Student: A glutamate juts from a helix of CcmK, a bacterial carboxysome shell protein, toward two arginines of a designed nanobody.

The target is: MPMAVGAIETLGFPAVLASADAMVKAASVTIVYYGIAESGRMIVAVRGHVAEVQTAVAAGIVAGEEVYGGEVITHYIIPNPPENVETVLPIHFTSKSEPFRIF

The starting binder is: QWQLVESGGGLVQAGGSLRLSCTASGFDFSDAWMGWYRQTAGNEREWVALITDDGNAIYADSVKGRFTISRDNAKNTVYLQMNSLKPEDTAVYYCTARAKVTPGYIKRYWGQGTPVTVSS

Modelled complex:
């Protein structure tokens, strides 16, 4: 069963919340990371089947960019990631104090 | 030196159809996510449709069932088929692209817009 990881980076907390909400409403995905990326941007990551992750990230981008003052900086889709999500995302939360995971 | 060129806009009566085209150059189209926005005078741009590099499409609620986005990677072109047009669809339609320019950064590109007028 191919599992993928999809992520969205935003400037600002309201944008990443809108993205996260849209992602889980649009597709069968699970949030596996939510927090601050190494750049200081907000990031949300989801896991699911590749097609569901594609749909989720697309919906999340639209929602994040429609928040007043919101900005989506980038997204990632990794269609066959390693088990540890942090090895494939631009985060170093072992060197930063407070990654927050939502399951 | 990227470019997005829209075409296919025009005047159409309510209930009619138009097909918009947008031809891209200067970036890797096959990896880009393509979309359409529209704007009426004095208002902010409104999202219409988006299609991923794998062909997965999503639509604004106001156009679902009437509009279809598609892409032809061999021609570097994205299309918007607009059916059952209403006067409320009158706007300037903008093609947009989200393309990777460096690792970890996606740049948004905008076309110049193609006007669509739907008369009652």
């Amino acid at each position: 069963m191919p599992m993928a990881v999809g992520a969205i980076e935003t400037l600002g907390f309201p944008a990443v919340l809108a993205s996260a909400d849209a992602m889980v409403k649009a597709a069968s995905v699970t949030i596996v990371y939510y927090g601050i990326a190494e750049s200081g941007r907000m990031i949300v990551a989801v896991r699911g089947h590749v097609a569901e992750v594609q749909t989720a990230v697309a919906a999340g981008i639209v929602a994040g960019e429609e928040v007043y003052g919101g900005e989506v900086i980038t997204h990632y889709i990794i269609p066959n990631p390693p088990e540890n999500v942090e090895t494939v995302l631009p985060i170093h939360f072992t060197s930063k104090s407070e990654p927050f995971r939502i399951f | 030196q990227w470019q997005l060129v829209e075409s296919g806009g025009g005047l159409v009566q309510a209930g009619g159809s138009l097909r918009l085209s947008c031809t891209a150059s200067g970036f890797d189209f096959s990896d880009a996510w393509m979309g359409w926005y529209r704007q009426t005078a004095g208002n902010e741009r409104e999202w219409v449709a988006l299609i991923t590099d794998d062909g997965n499409a999503i639509y604004a609620d106001s156009v679902k069932g009437r509009f279809t986005i598609s892409r032809d990677n061999a021609k570097n072109t994205v299309y918007l088929q607009m059916n059952s047009l209403k006067p409320e669809d009158t706007a300037v339609y903008y093609c947009t692209a989200r393309a990777k320019v460096t690792p970890g950064y996606i740049k948004r590109y905008w076309g110049q817009g193609t006007p669509v007028t739907v008369s009652s």

How do they meet?

Tutor: That glutamate is target E65. The binder covers its helix and the strand around target H75. Numbering runs sequentially along each chain, with no antibody scheme. Every structure and binding effect here is computed rather than measured.

Student: Binder D53 has no steady contact, while I58 rests on target A58 and A59. How would D53->S + I58->N fare against the start?

Tutor: Likely worse, with no reliable pose. Polar asparagine may suit the alanines poorly, though either edit could be responsible.

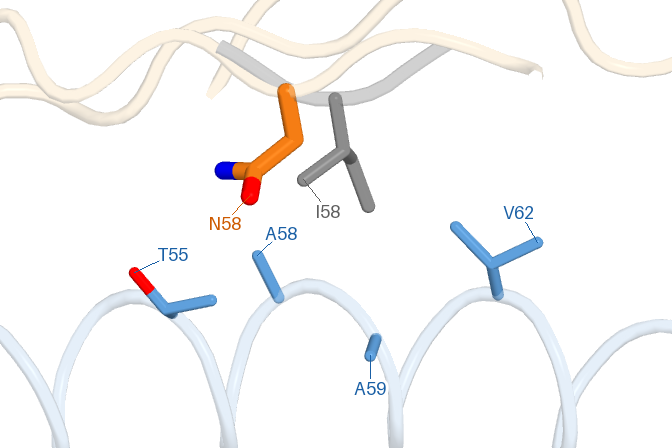
I58->N beside target A58 and A59, with the old side chain gray, the new orange and target residues blue. Only one of the repeated predictions is pictured each time, with dashes for its possible hydrogen bonds; the text follows the consensus of the predictions, so the two can differ.

Student: Binder R98 lies against target I61 and forms a salt bridge with E65. Would D53->K + R98->S make the binder better?

Tutor: Probably not; it looks far worse, and its placement is uncertain. Losing the salt bridge is a plausible cause, but is not isolated here.

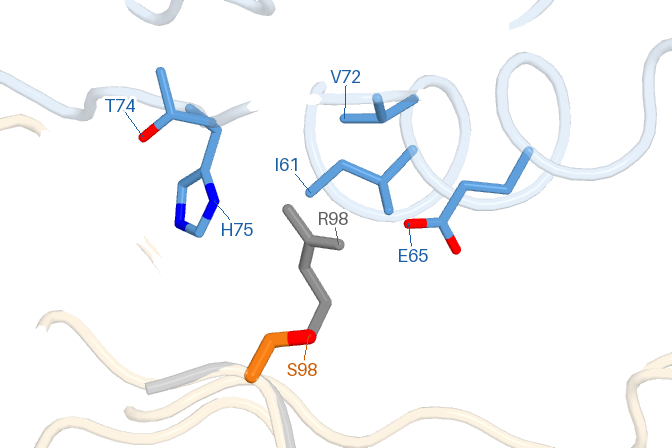
R98->S overlaid on the earlier pose, near target I61 and E65.

Student: Binder W33 covers target V57, A58, I61, H75 and I77. What does W33->F do?

Tutor: Improvement, as predicted. F33 keeps V57, I61 and H75, while binder L50 now reaches target A58 and binder T52 reaches target Q54. The smaller ring may let its neighbours settle closer. This becomes the best design so far.

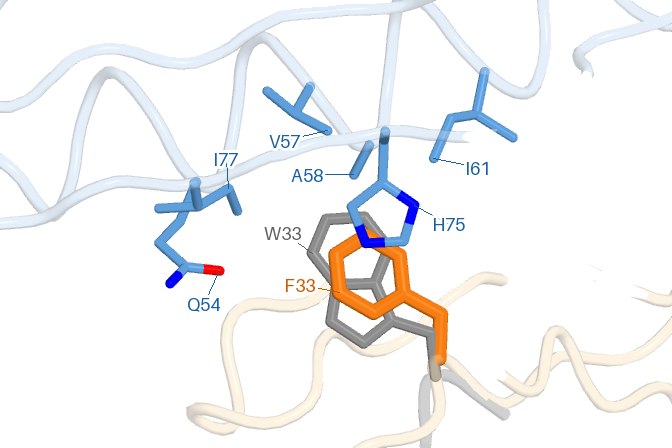
W33->F among target V57, I61 and H75.

Student: Binder Y105 touches target I73. Binder I106 pairs backbones with I73 and contacts target T74 and H75. How would Y105->F + I106->V compare with the best design so far?

Tutor: Likely on par, so neither stays. V106 loses H75, but binder K100 gains a hydrogen bond to that residue's backbone. The other contacts persist, perhaps explaining the tie.

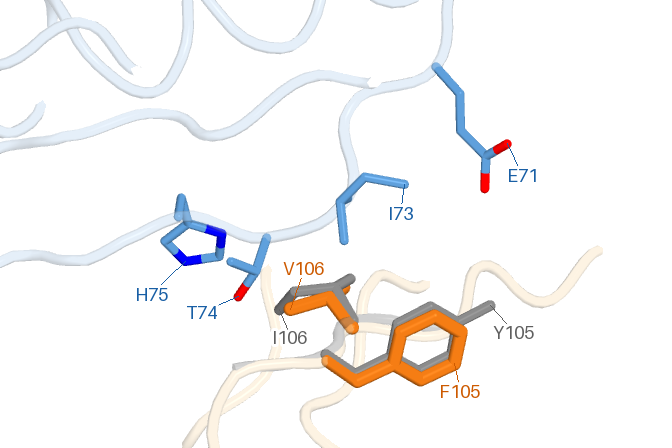
Y105->F + I106->V along target I73, T74 and H75.

Student: Would I58->A, at the contact with target A58 and A59, help?

Tutor: Probably not; it looks far worse, with no dependable pose. Target alanines offer little bulk, so the binder presumably needs a larger side chain to reach them.

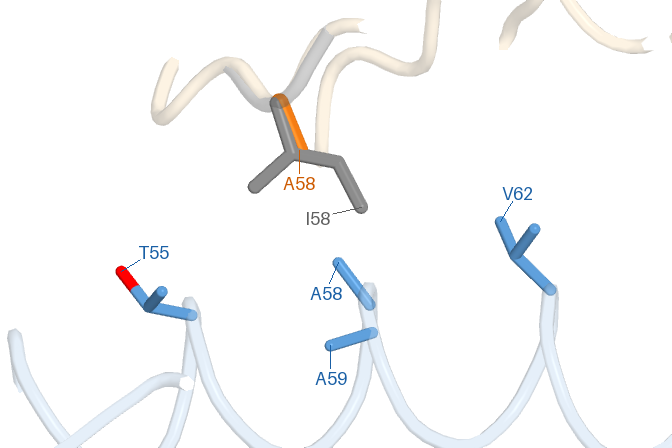
I58->A overlaid on the earlier pose, near target A58 and A59.

Student: Binder D54 touches target Q54 and hydrogen-bonds to it. What is the effect of D54->Y?

Tutor: None is predicted, so D54 stays. Tyrosine touches Q54 without the hydrogen bond, suggesting that bond is replaceable.

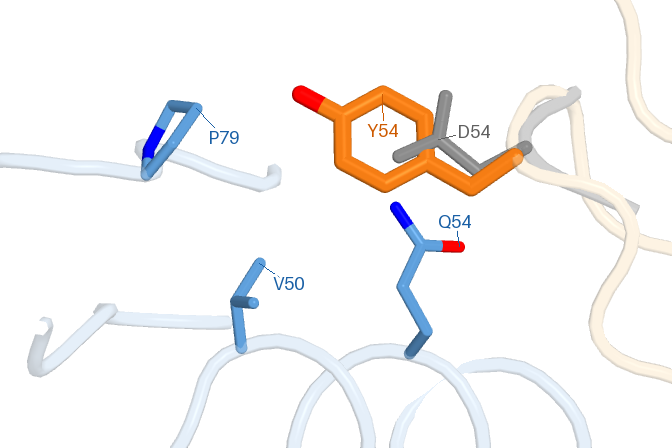
D54->Y beside target Q54.

Student: Binder R108 leans on target E65 in a salt bridge. How would a design with R108->L fare?

Tutor: Likely far worse than the best design so far. No clear pose emerges, probably because leucine cannot pair with the glutamate's charge.

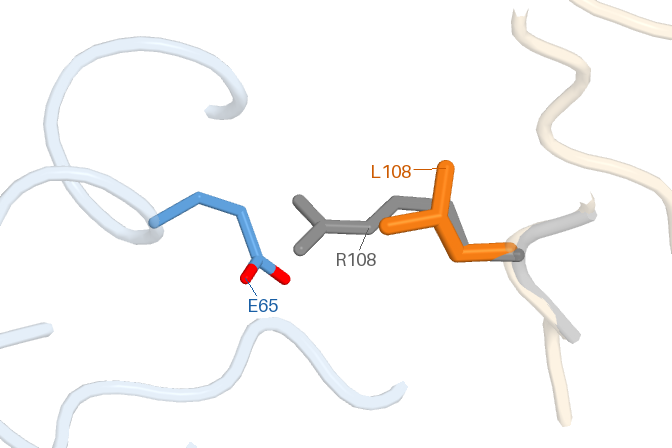
R108->L overlaid on the earlier pose, near target E65.

Student: Would R98->E, at the contact with target I61 and E65, improve things?

Tutor: Probably not; it looks much worse and cannot be placed reliably. The salt bridge presumably gives way to repulsion. Alongside the serine design, this argues for arginine here.

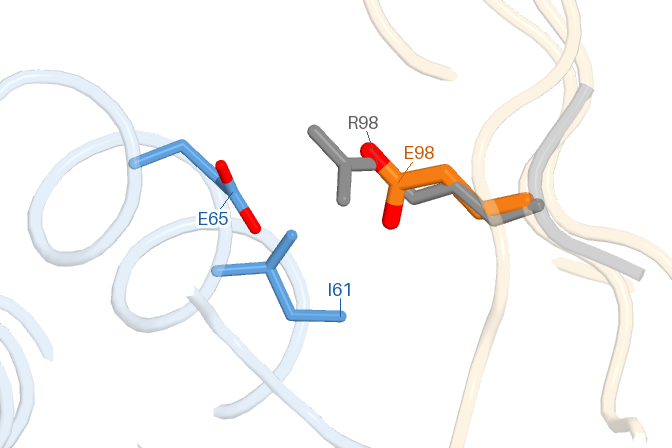
R98->E overlaid on the earlier pose, near target I61 and E65.

Student: Binder F33 sits against target V57, I61 and H75. How would you sum up F33->L?

Tutor: A steep predicted decline, with no trustworthy pose. Leucine is hydrophobic too, so this patch seems to want the flat ring that phenylalanine and tryptophan provide.

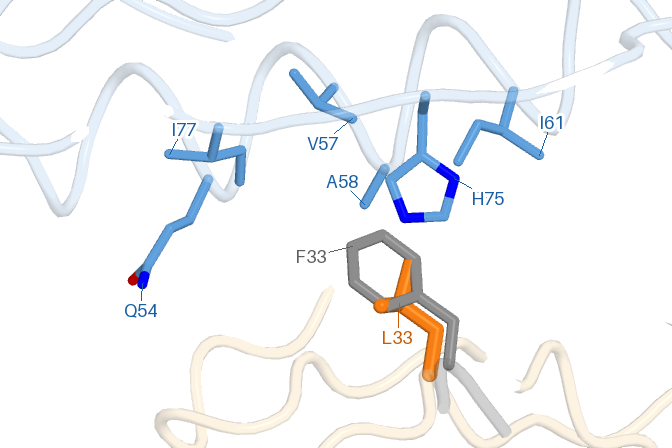
F33->L among target V57, I61 and H75.

Student: Binder D54 still bonds to target Q54, and binder G104 grazes target I73, T74 and Y76. How would D54->E + G104->Y fare?

Tutor: Likely better, and both carry forward. E54 touches Q54 without the hydrogen bond, Y104 lies against Y76, and binder K100 bonds to target H75's backbone. The aromatic contact may explain the gain, but neither edit appears alone.

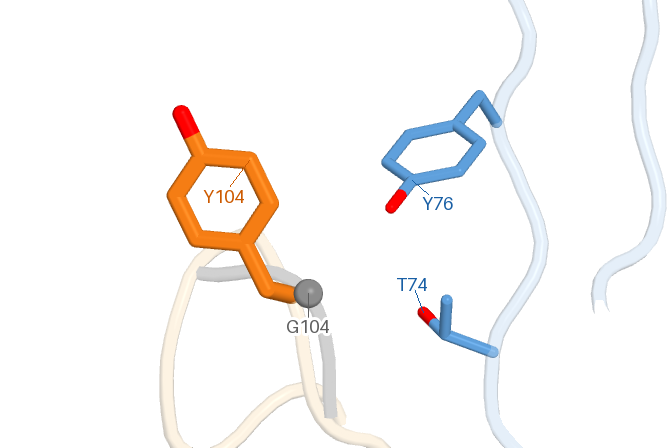
G104->Y beside target T74 and Y76.

Student: Binder T52 now hydrogen-bonds to target Q54, while binder Y105 only brushes target I73 and T74. Would T52->Y + Y105->V be better?

Tutor: Probably not; it looks far worse, with an unresolved pose. Tyrosine may be too bulky for threonine's spot, though valine could contribute.

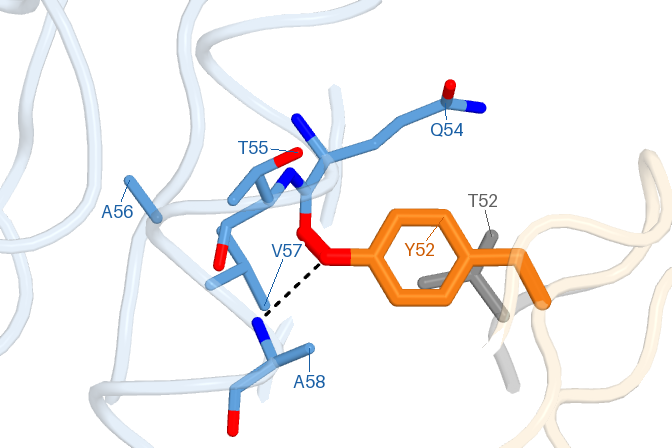
T52->Y near target Q54, T55 and A58.

Student: Binder L50 contacts target A58 and V62, and binder P103 skims target T74 and Y76. What follows from L50->D + P103->R?

Tutor: Decline, predicted to be large, with no convincing pose. Burying a charge against nonpolar residues is a likely cost, although the arginine's share is unknown.

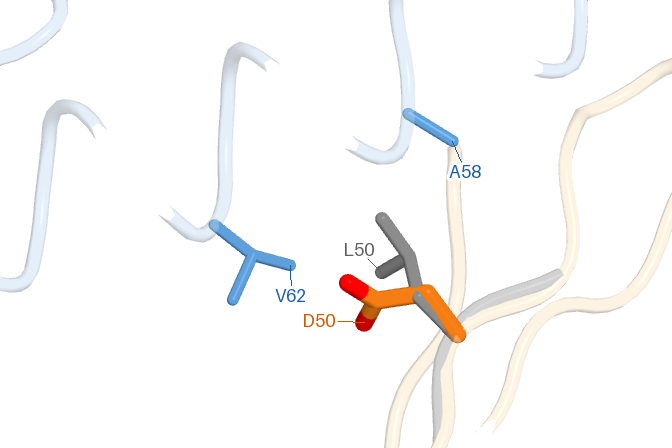
L50->D overlaid on the earlier pose, near target A58 and V62.

Student: Binder N56 rests on target Q54. How would N56->P compare with the best design so far?

Tutor: Likely level, so it is not kept. Proline also touches Q54, suggesting this contact does not need the amide.

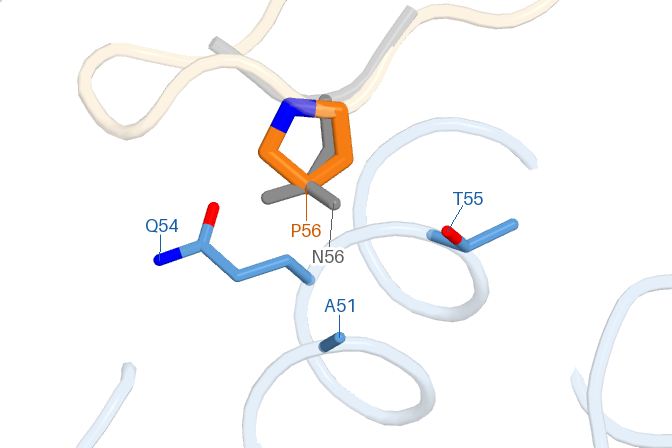
N56->P near target A51, Q54 and T55.

Student: Binder I106 still pairs backbones with target I73 and touches T74 and H75. Would I106->T help?

Tutor: Probably, yes, and it is kept. T106 loses H75 but retains the rest and adds another hydrogen bond to I73's backbone. Binder R98 also bonds to target V72's backbone. Similarly sized valine brings no gain in its paired design, which points to threonine's hydroxyl.

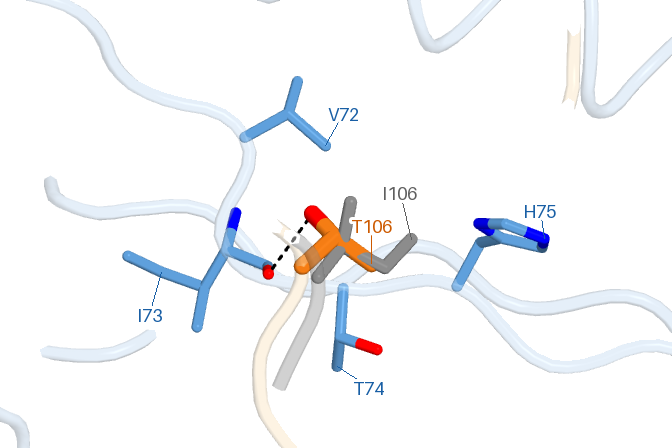
I106->T along target V72, I73 and T74.

Student: With binder I58 on target A58 and A59, and binder Y105 grazing target I73 and T74, what is the verdict on I58->L + Y105->I?

Tutor: A sharp predicted decline. Both positions keep their contacts, binder F33 gains target A58, and binder K100 stops packing against target H75. These small shifts do not readily explain the drop.

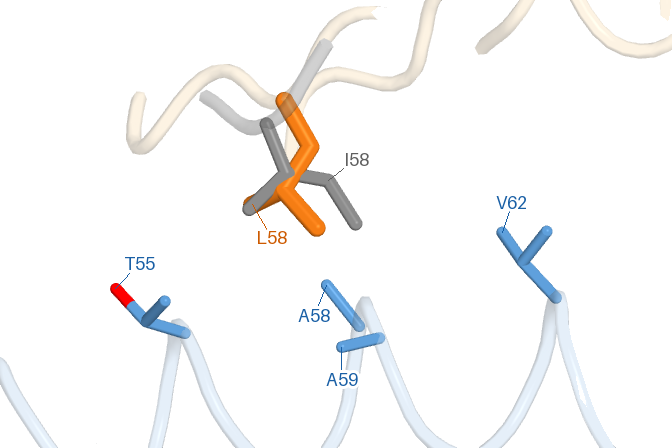
I58->L beside target A58 and A59.

Student: Binder N56 touches target Q54, and binder P103 lightly meets target T74 and Y76. How would N56->Y + P103->Q fare?

Tutor: Likely better, so both stay. Y56 spans target A51 and Q54, binder L50 picks up target V62, and Q103 remains marginal. The ring's wider reach is a plausible reason, though the edits are not separated.

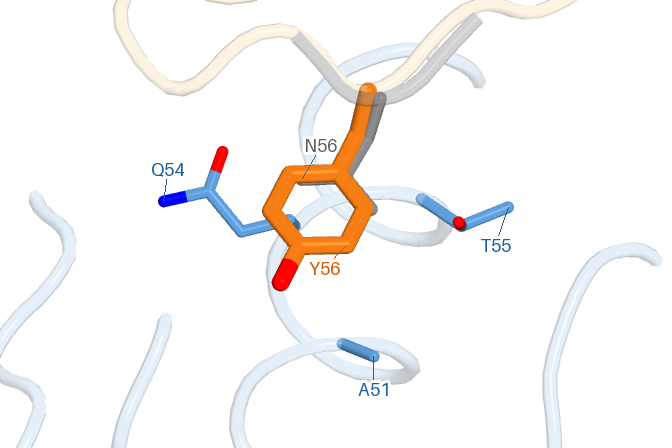
N56->Y near target A51, Q54 and T55.

Student: Which design is best overall?

Tutor: The one with W33->F + D54->E + N56->Y + P103->Q + G104->Y + I106->T. It is predicted to be far better than the start, with a confidently modelled interface.

Its sequence is: QWQLVESGGGLVQAGGSLRLSCTASGFDFSDAFMGWYRQTAGNEREWVALITDEGYAIYADSVKGRFTISRDNAKNTVYLQMNSLKPEDTAVYYCTARAKVTQYYTKRYWGQGTPVTVSS

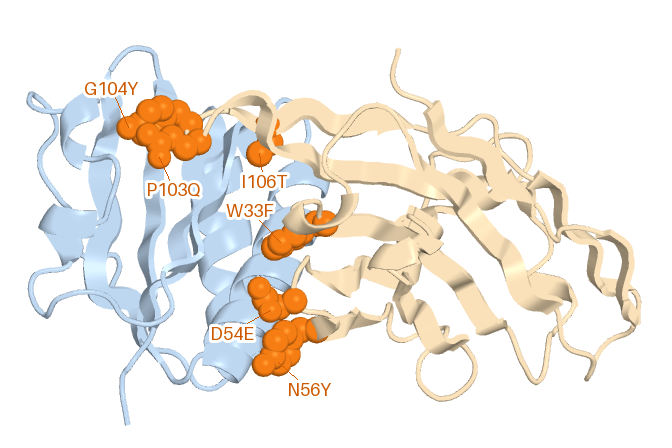
The final complex, with the target pale blue, the binder pale orange and side chains that differ from the start as orange spheres.

Student: What does this target want from a binder?

Tutor: The predictions favor arginines at binder 98 and 108, both paired with target E65. Over the helix's nonpolar face, they favor phenylalanine at binder 33 and isoleucine at 58, with W47 and L50 alongside. Along the target strand, threonine at binder 106 and lysine at 100 supply hydrogen bonds to the backbone, while small, polar binder T52 bonds to target Q54 on the helix. Tyrosines at binder 56 and 104 appear to extend the interface, though each arrives with another edit.

The predictions disfavor replacing either arginine, losing the ring at 33 or shrinking 58. Less certainly, since the evidence comes from paired edits, they warn against charge at 50, bulk at 52, asparagine or leucine at 58, and valine or isoleucine at 105.